The target was a glycoside hydrolase from Methylobacteriaceae.

Target sequence: MIERAGFLAGLRRRPYDPVTFNCWHAASLIERELFGRALPLVEIEGMGFRDRVEAFRSHPERRTWREISAPIDGAFVLMGRARGREHHCGVWLAEGGGRIWHGDTPHGVIDDFPLELAQSRRWRLSYHFPV

Starting minibinder sequence: SSEAEQREMASQLRKALRYYERMQRRNRRARRRGSSSSSSSSSSRGDGGDDEEEEERMRQVLADELRTFIAALEADPGNEELPANYRRLRRLLA

All structures and binding effects described here were predicted by computation, and none was measured.

The first round tried L93A in the binder's third helix, where Leu93 only grazed the target's Leu115. With L93A in place, predicted binding fell sharply. The variant could not be placed on the target with confidence. So small a contact hardly explained the loss; the leucine may have supported the binder's own helix packing.

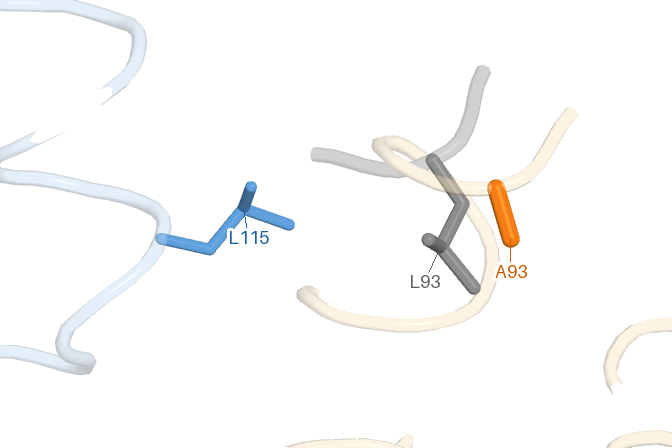
L93A overlaid on the earlier design's pose near Leu115, with the old side chain in gray, the new one in orange and the target's residues in blue. Here and below, any dashes link polar atoms that lie close in one sampled model; some don't hold up in repeat predictions, and the text doesn't count them.

Next came V61I in the second helix, where Val61 rested against the target's Pro114 and Leu115. The prediction was that, were the binder to take on V61I, binding would improve. Ile61 touched the same residues, and its extra carbon probably filled out this hydrophobic contact. The variant became the current lead.

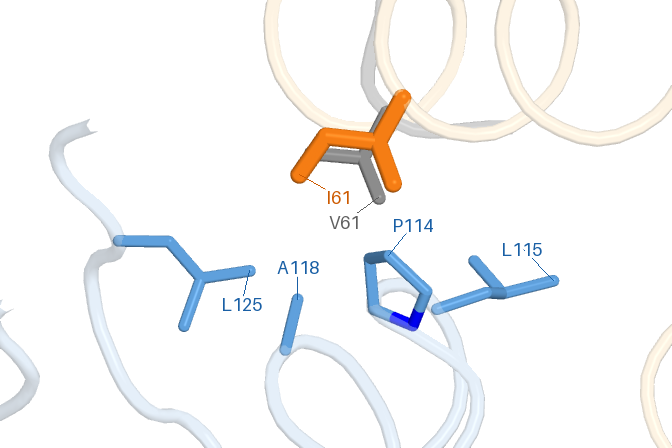
V61I beside the target's Pro114, Leu115, Ala118 and Leu125.

L62I altered the neighboring Leu62, which lay against the target's Leu115. Adding it was expected to make binding tighter. Ile62 kept that contact. Elsewhere, the binder's Glu54 gained a salt bridge to the target's Arg124, while the binder's Arg88 left the target's Arg99. Moving the side chain's branch point may have subtly reseated the helix. The current lead now carried V61I+L62I.

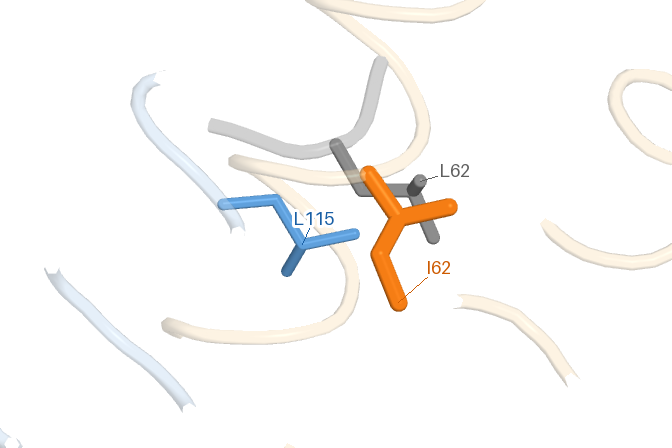
L62I next to the target's Leu115.

F69H replaced Phe69, a second-helix residue nestled against the target's Gly97 and Phe113. This mutation greatly weakened the modelled interaction. His69 reached Gly97 but not Phe113, and the binder's Glu54 lost its salt bridge; new contacts elsewhere did not compensate. A smaller, polar ring seemed a poor partner for the target's aromatic side chain.

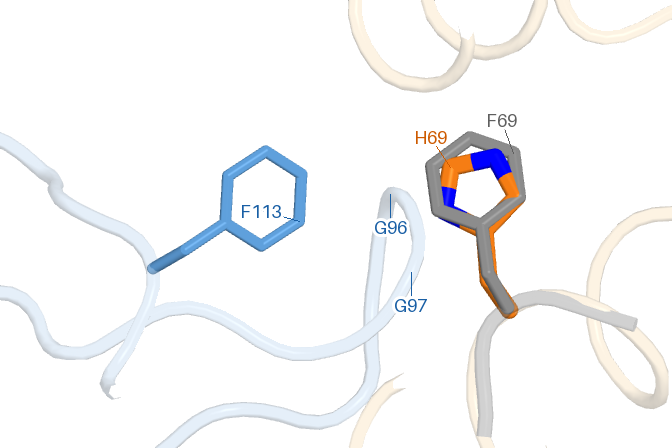
F69H with the target's Gly96, Gly97 and Phe113.

F69M took another route at Phe69, with its contacts to the target's Gly97 and Phe113. It yielded a binder predicted to grip about as firmly as the current lead. Met69 preserved both contacts, suggesting that a flexible hydrophobic chain could stand in for the ring. With no clear gain, phenylalanine stayed.

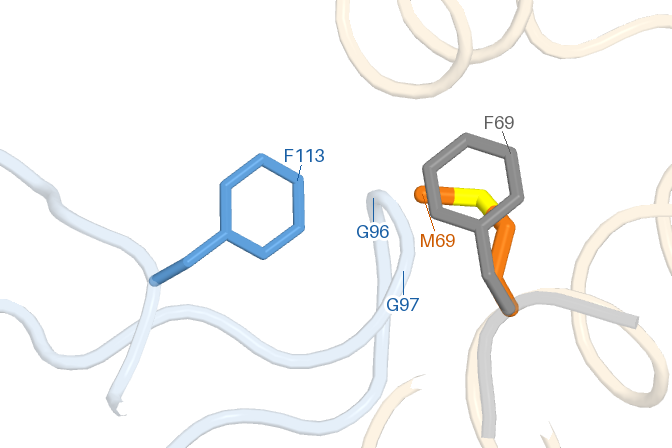
F69M near the target's Gly96, Gly97 and Phe113.

The following round tested E65Q in the second helix. Glu65 leaned on the target's Pro114 and Leu115 and hydrogen-bonded to the Leu115 backbone. With E65Q in place, computed binding stayed roughly level. Gln65 instead bonded to the backbone of the target's Gly97 and Gly98 and touched Phe113. One polar anchor had apparently been traded for another of similar worth, and the mutation was not kept.

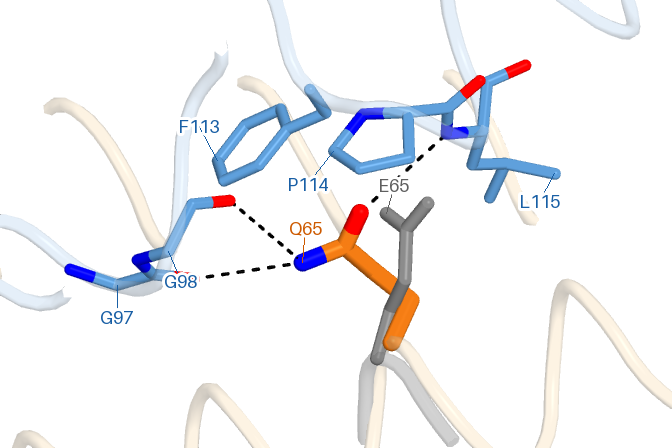
E65Q among the target's Gly97, Gly98, Phe113, Pro114 and Leu115.

E65P again replaced Glu65, the binder's link to the target's Pro114 and Leu115 backbone. Taking it on meant a predicted loss of binding. Pro65 touched only Pro114, and the binder's Met58 came away from the target's Ala118 and Gln119. Proline could not supply the hydrogen bond and may also have distorted the helix.

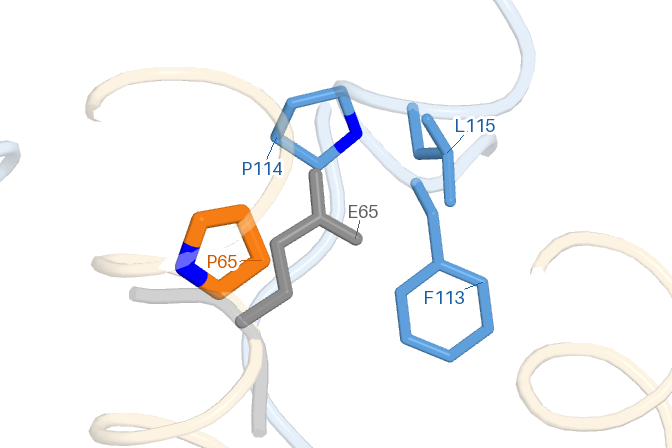
E65P beside the target's Phe113, Pro114 and Leu115.

N85L targeted the third helix, where Asn85 hydrogen-bonded to the backbone of the target's Gly96. Adding it was expected to make binding far weaker. No reliable bound arrangement emerged. Leucine resembles asparagine in size but has no polar side-chain group, so the loss plausibly reflected a missing anchor to this glycine-rich loop.

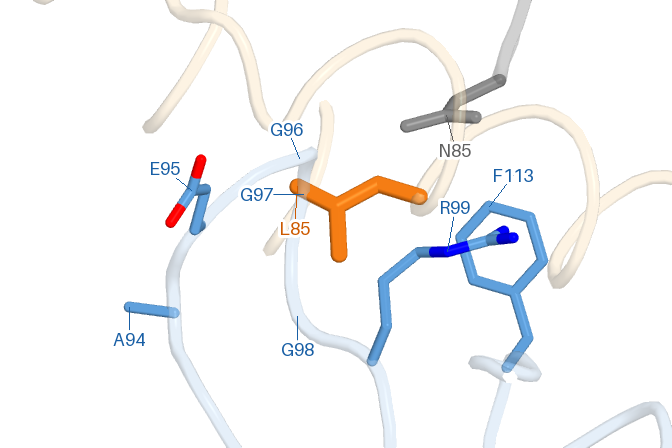
N85L overlaid on the earlier design's pose, by the target's Ala94 to Arg99 and Phe113.

R57K changed Arg57 in the second helix, which lay against the target's Arg124 despite their shared positive charge. The mutation left the modelled interaction essentially alone. Lys57 kept the like charge nearby without the direct packing. The binder's Glu54 lost its salt bridge, while its Met58 reached the target's Leu115. These small changes may have balanced out, and Arg57 stayed.

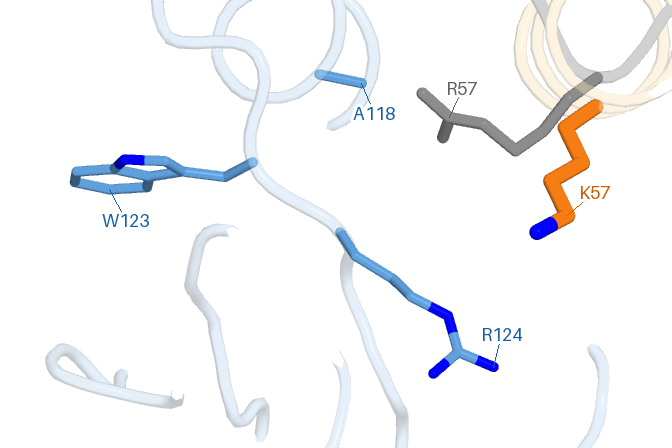
R57K near the target's Ala118, Trp123 and Arg124.

R57L put an uncharged side chain in place of the same Arg57, alongside the target's Arg124. The resulting binder was predicted to hold on about as firmly as the current lead. Leu57 still touched Arg124, but the salt bridge from the binder's Glu54 was again missing. Any relief from repulsion seemed too small to matter or was offset, and the mutation was set aside.

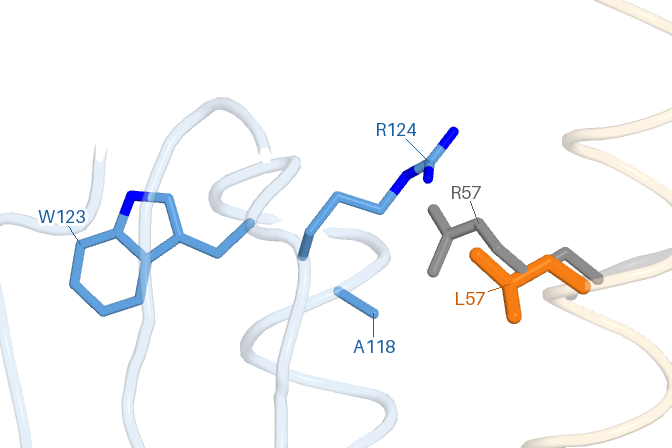
R57L with the target's Ala118, Trp123 and Arg124.

A72D followed, at a second-helix alanine that just brushed the target's Gly97. With A72D in place, predicted binding dropped steeply. The variant had no dependable docked position. A larger, charged side chain may have crowded the target's loop or disturbed the binder's own packing.

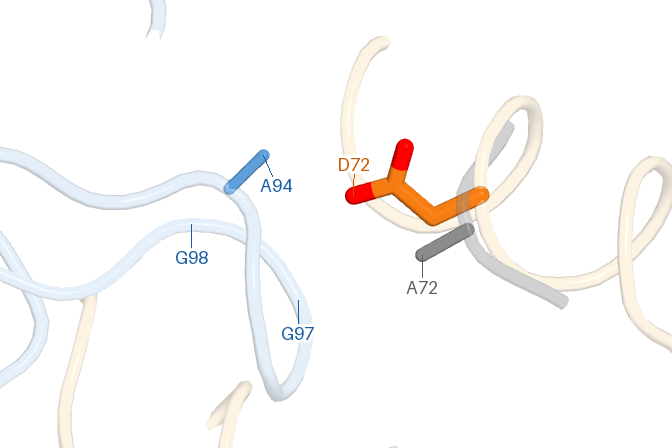
A72D overlaid on the earlier design's pose, near the target's Ala94, Gly97 and Gly98.

L92I altered Leu92 in the third helix, which sat against the target's Phe113, Leu115 and Glu116 and made a backbone hydrogen bond to Gln119. Its adoption was predicted to bring no real change in binding. Ile92 kept the packing but not the hydrogen bond, and the binder's Arg88 regained contact with the target's Arg99. Hydrophobic coverage appeared to matter more than exact shape here. Leucine was retained.

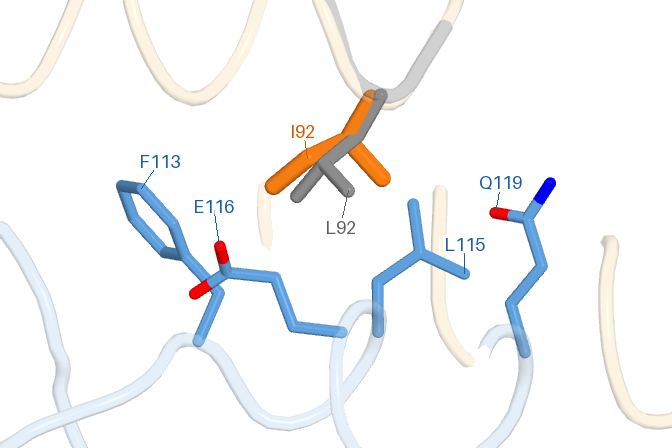
L92I against the target's Phe113, Leu115, Glu116 and Gln119.

M58F replaced Met58, which extended from the second helix to the target's Ala118 and Gln119. Adding it was expected to make binding little different. Phe58 held those contacts and also reached the target's Leu115. The site evidently had room for a ring, but the extra contact brought no clear benefit, so methionine remained.

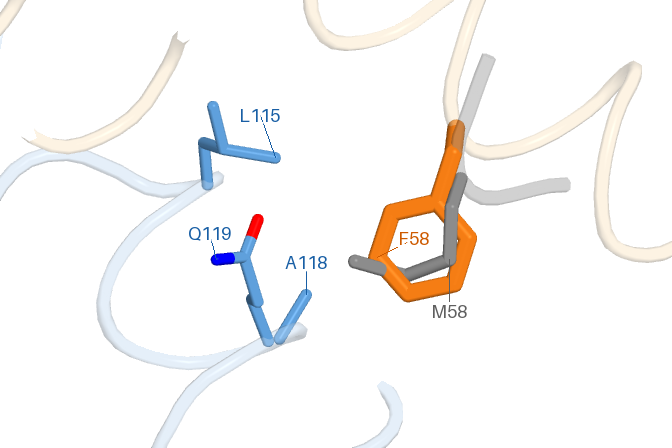
M58F by the target's Leu115, Ala118 and Gln119.

L89V shortened Leu89, a third-helix residue in contact with the target's Phe113. It severely weakened the computed interaction. Val89 still touched Phe113, but the binder's Leu92 no longer did. The shorter, beta-branched side chain probably loosened the hydrophobic cluster around that ring, even though the binder's Asn85 now reached it.

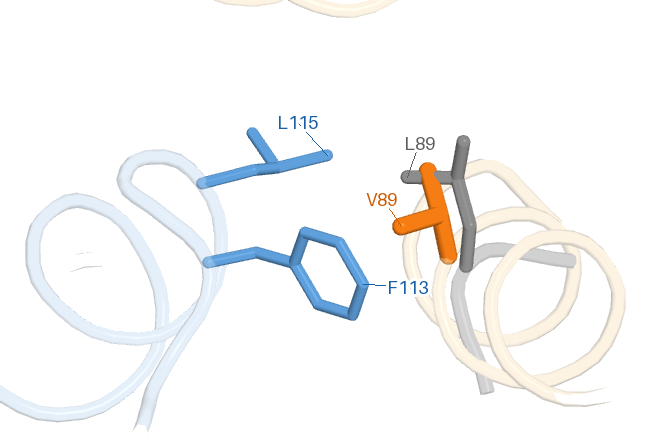
L89V beside the target's Phe113 and Leu115.

E65F returned to Glu65, with its packing on the target's Pro114 and Leu115 and its bond to the Leu115 backbone. It yielded a binder predicted to grip far less firmly than the current lead. Phe65 touched the target's Phe113 and Pro114 but made no hydrogen bond. The binder's Ile61 lost the target's Leu115, and its Leu89 lost Phe113. The bulky ring likely displaced useful neighbors as well as removing the polar anchor.

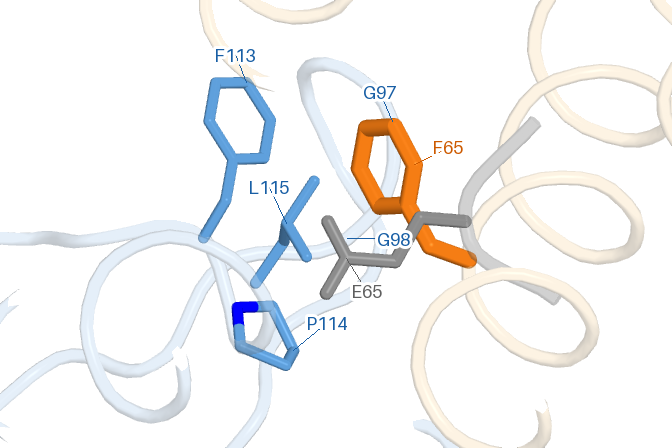
E65F among the target's Gly97, Gly98, Phe113, Pro114 and Leu115.

F69W enlarged the ring of Phe69, which met the target's Gly97 and Phe113. With F69W in place, modelled binding fell a long way. Trp69 kept both contacts, added the target's Gly96 and hydrogen-bonded to the Gly97 backbone, while the binder's Leu92 lost its bond to the target's Gln119. The contacts alone did not explain the drop. Given the histidine and methionine results, the site may have preferred a wholly nonpolar side chain of moderate size.

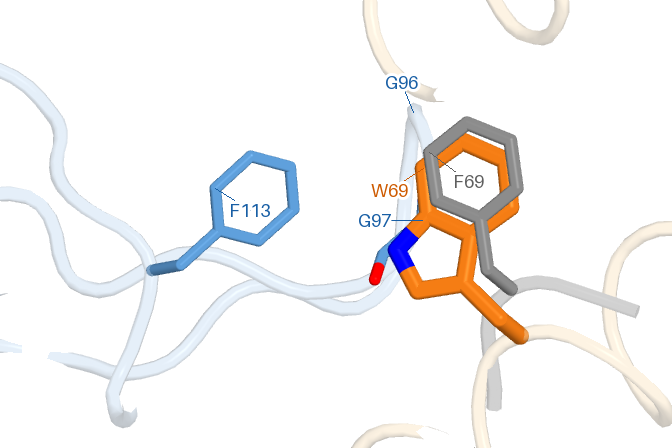
F69W near the target's Gly96, Gly97 and Phe113.

E65D trimmed a carbon from Glu65, which touched the target's Pro114 and Leu115 and bonded to the latter's backbone. Taking it on gave a predicted improvement in binding. Asp65 kept the hydrogen bond and the Pro114 contact, though it no longer packed against Leu115. The shorter chain may have presented its carboxylate to the backbone with less strain or less loss of freedom. The current lead became V61I+L62I+E65D.

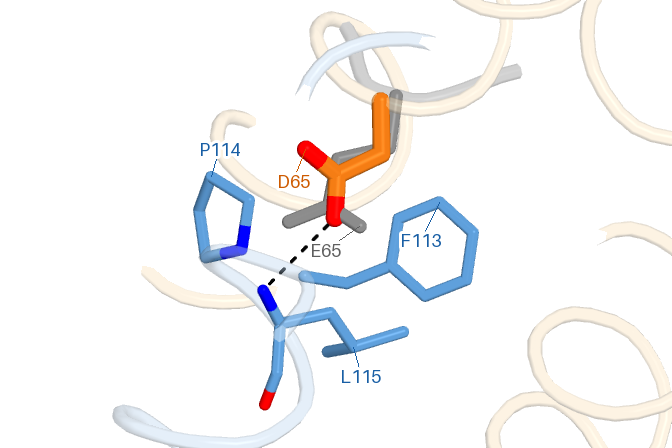
E65D with the target's Phe113, Pro114 and Leu115.

R57E reversed the charge of Arg57, still lying against the target's positively charged Arg124. Adding it was expected to make binding much weaker. Glu57 packed against Arg124 and formed a salt bridge with it, so the contacts did not account for the result. Because lysine and leucine had been tolerated, one possibility was that another negative charge suited this already acidic stretch of the binder poorly.

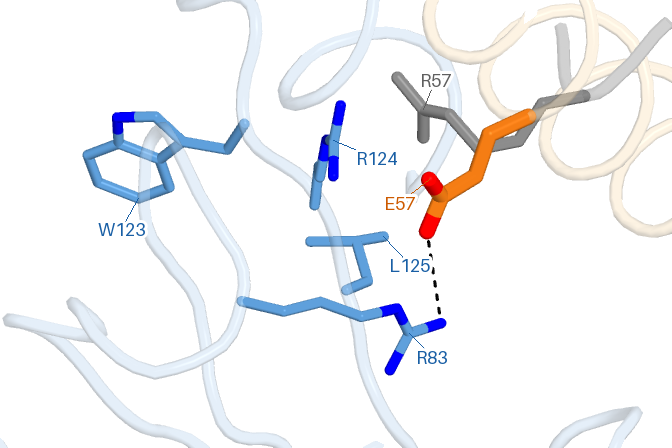
R57E near the target's Arg83, Trp123, Arg124 and Leu125.

D65M replaced Asp65, which touched the target's Pro114 and hydrogen-bonded to the Leu115 backbone. The mutation weakened the predicted interaction. Met65 touched Leu115 without a hydrogen bond, and the binder shifted on the target. Its Glu8 and Met9 entered the interface, while its Ile62 left the target's Leu115 and its Leu82 and Asn85 left Gly96. As with proline and phenylalanine, losing a polar anchor to the target's backbone was the likely cause.

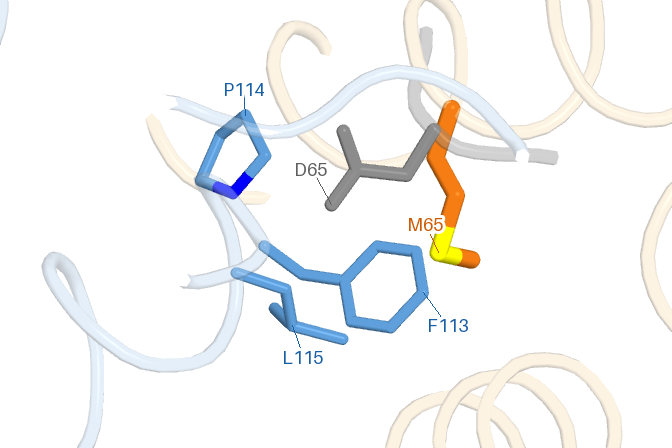
D65M beside the target's Phe113, Pro114 and Leu115.

The best design overall carried V61I+L62I+E65D. It was predicted to bind far better than the starting design, and its interface was modelled with confidence.

Final sequence: SSEAEQREMASQLRKALRYYERMQRRNRRARRRGSSSSSSSSSSRGDGGDDEEEEERMRQIIADDLRTFIAALEADPGNEELPANYRRLRRLLA

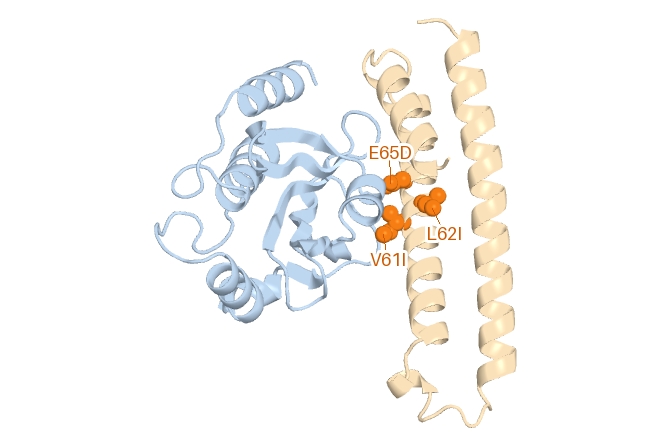
The final complex, with the target in pale blue, the binder in pale orange and the side chains that differ from the start as orange spheres.

The predictions favored a binder whose second and third helices wrapped the target's Phe113, Pro114 and Leu115 in well-fitted hydrophobic side chains. On the binder, that meant isoleucine at 61 and 62, phenylalanine or methionine at 69, leucine at 89, and leucine or isoleucine at 92. They also favored polar anchors to the target's backbone: Asp65 to Leu115, ahead of glutamate or glutamine, and Asn85 to Gly96. Position 58 accepted methionine or phenylalanine, and 57 accepted arginine, lysine or leucine. Salt bridges from the binder's Glu54 and Arg88 to the target's Arg124 and Glu116 accompanied this core, though neither was tested on its own.

The predictions argued against nonpolar residues at the binder's positions 65 and 85, histidine or tryptophan at 69, shrinking Leu89 or Leu93, and acidic residues at 57 or 72. Small refinements of shape that preserved the backbone hydrogen bonds fared better in the models than added bulk or a new charge pair.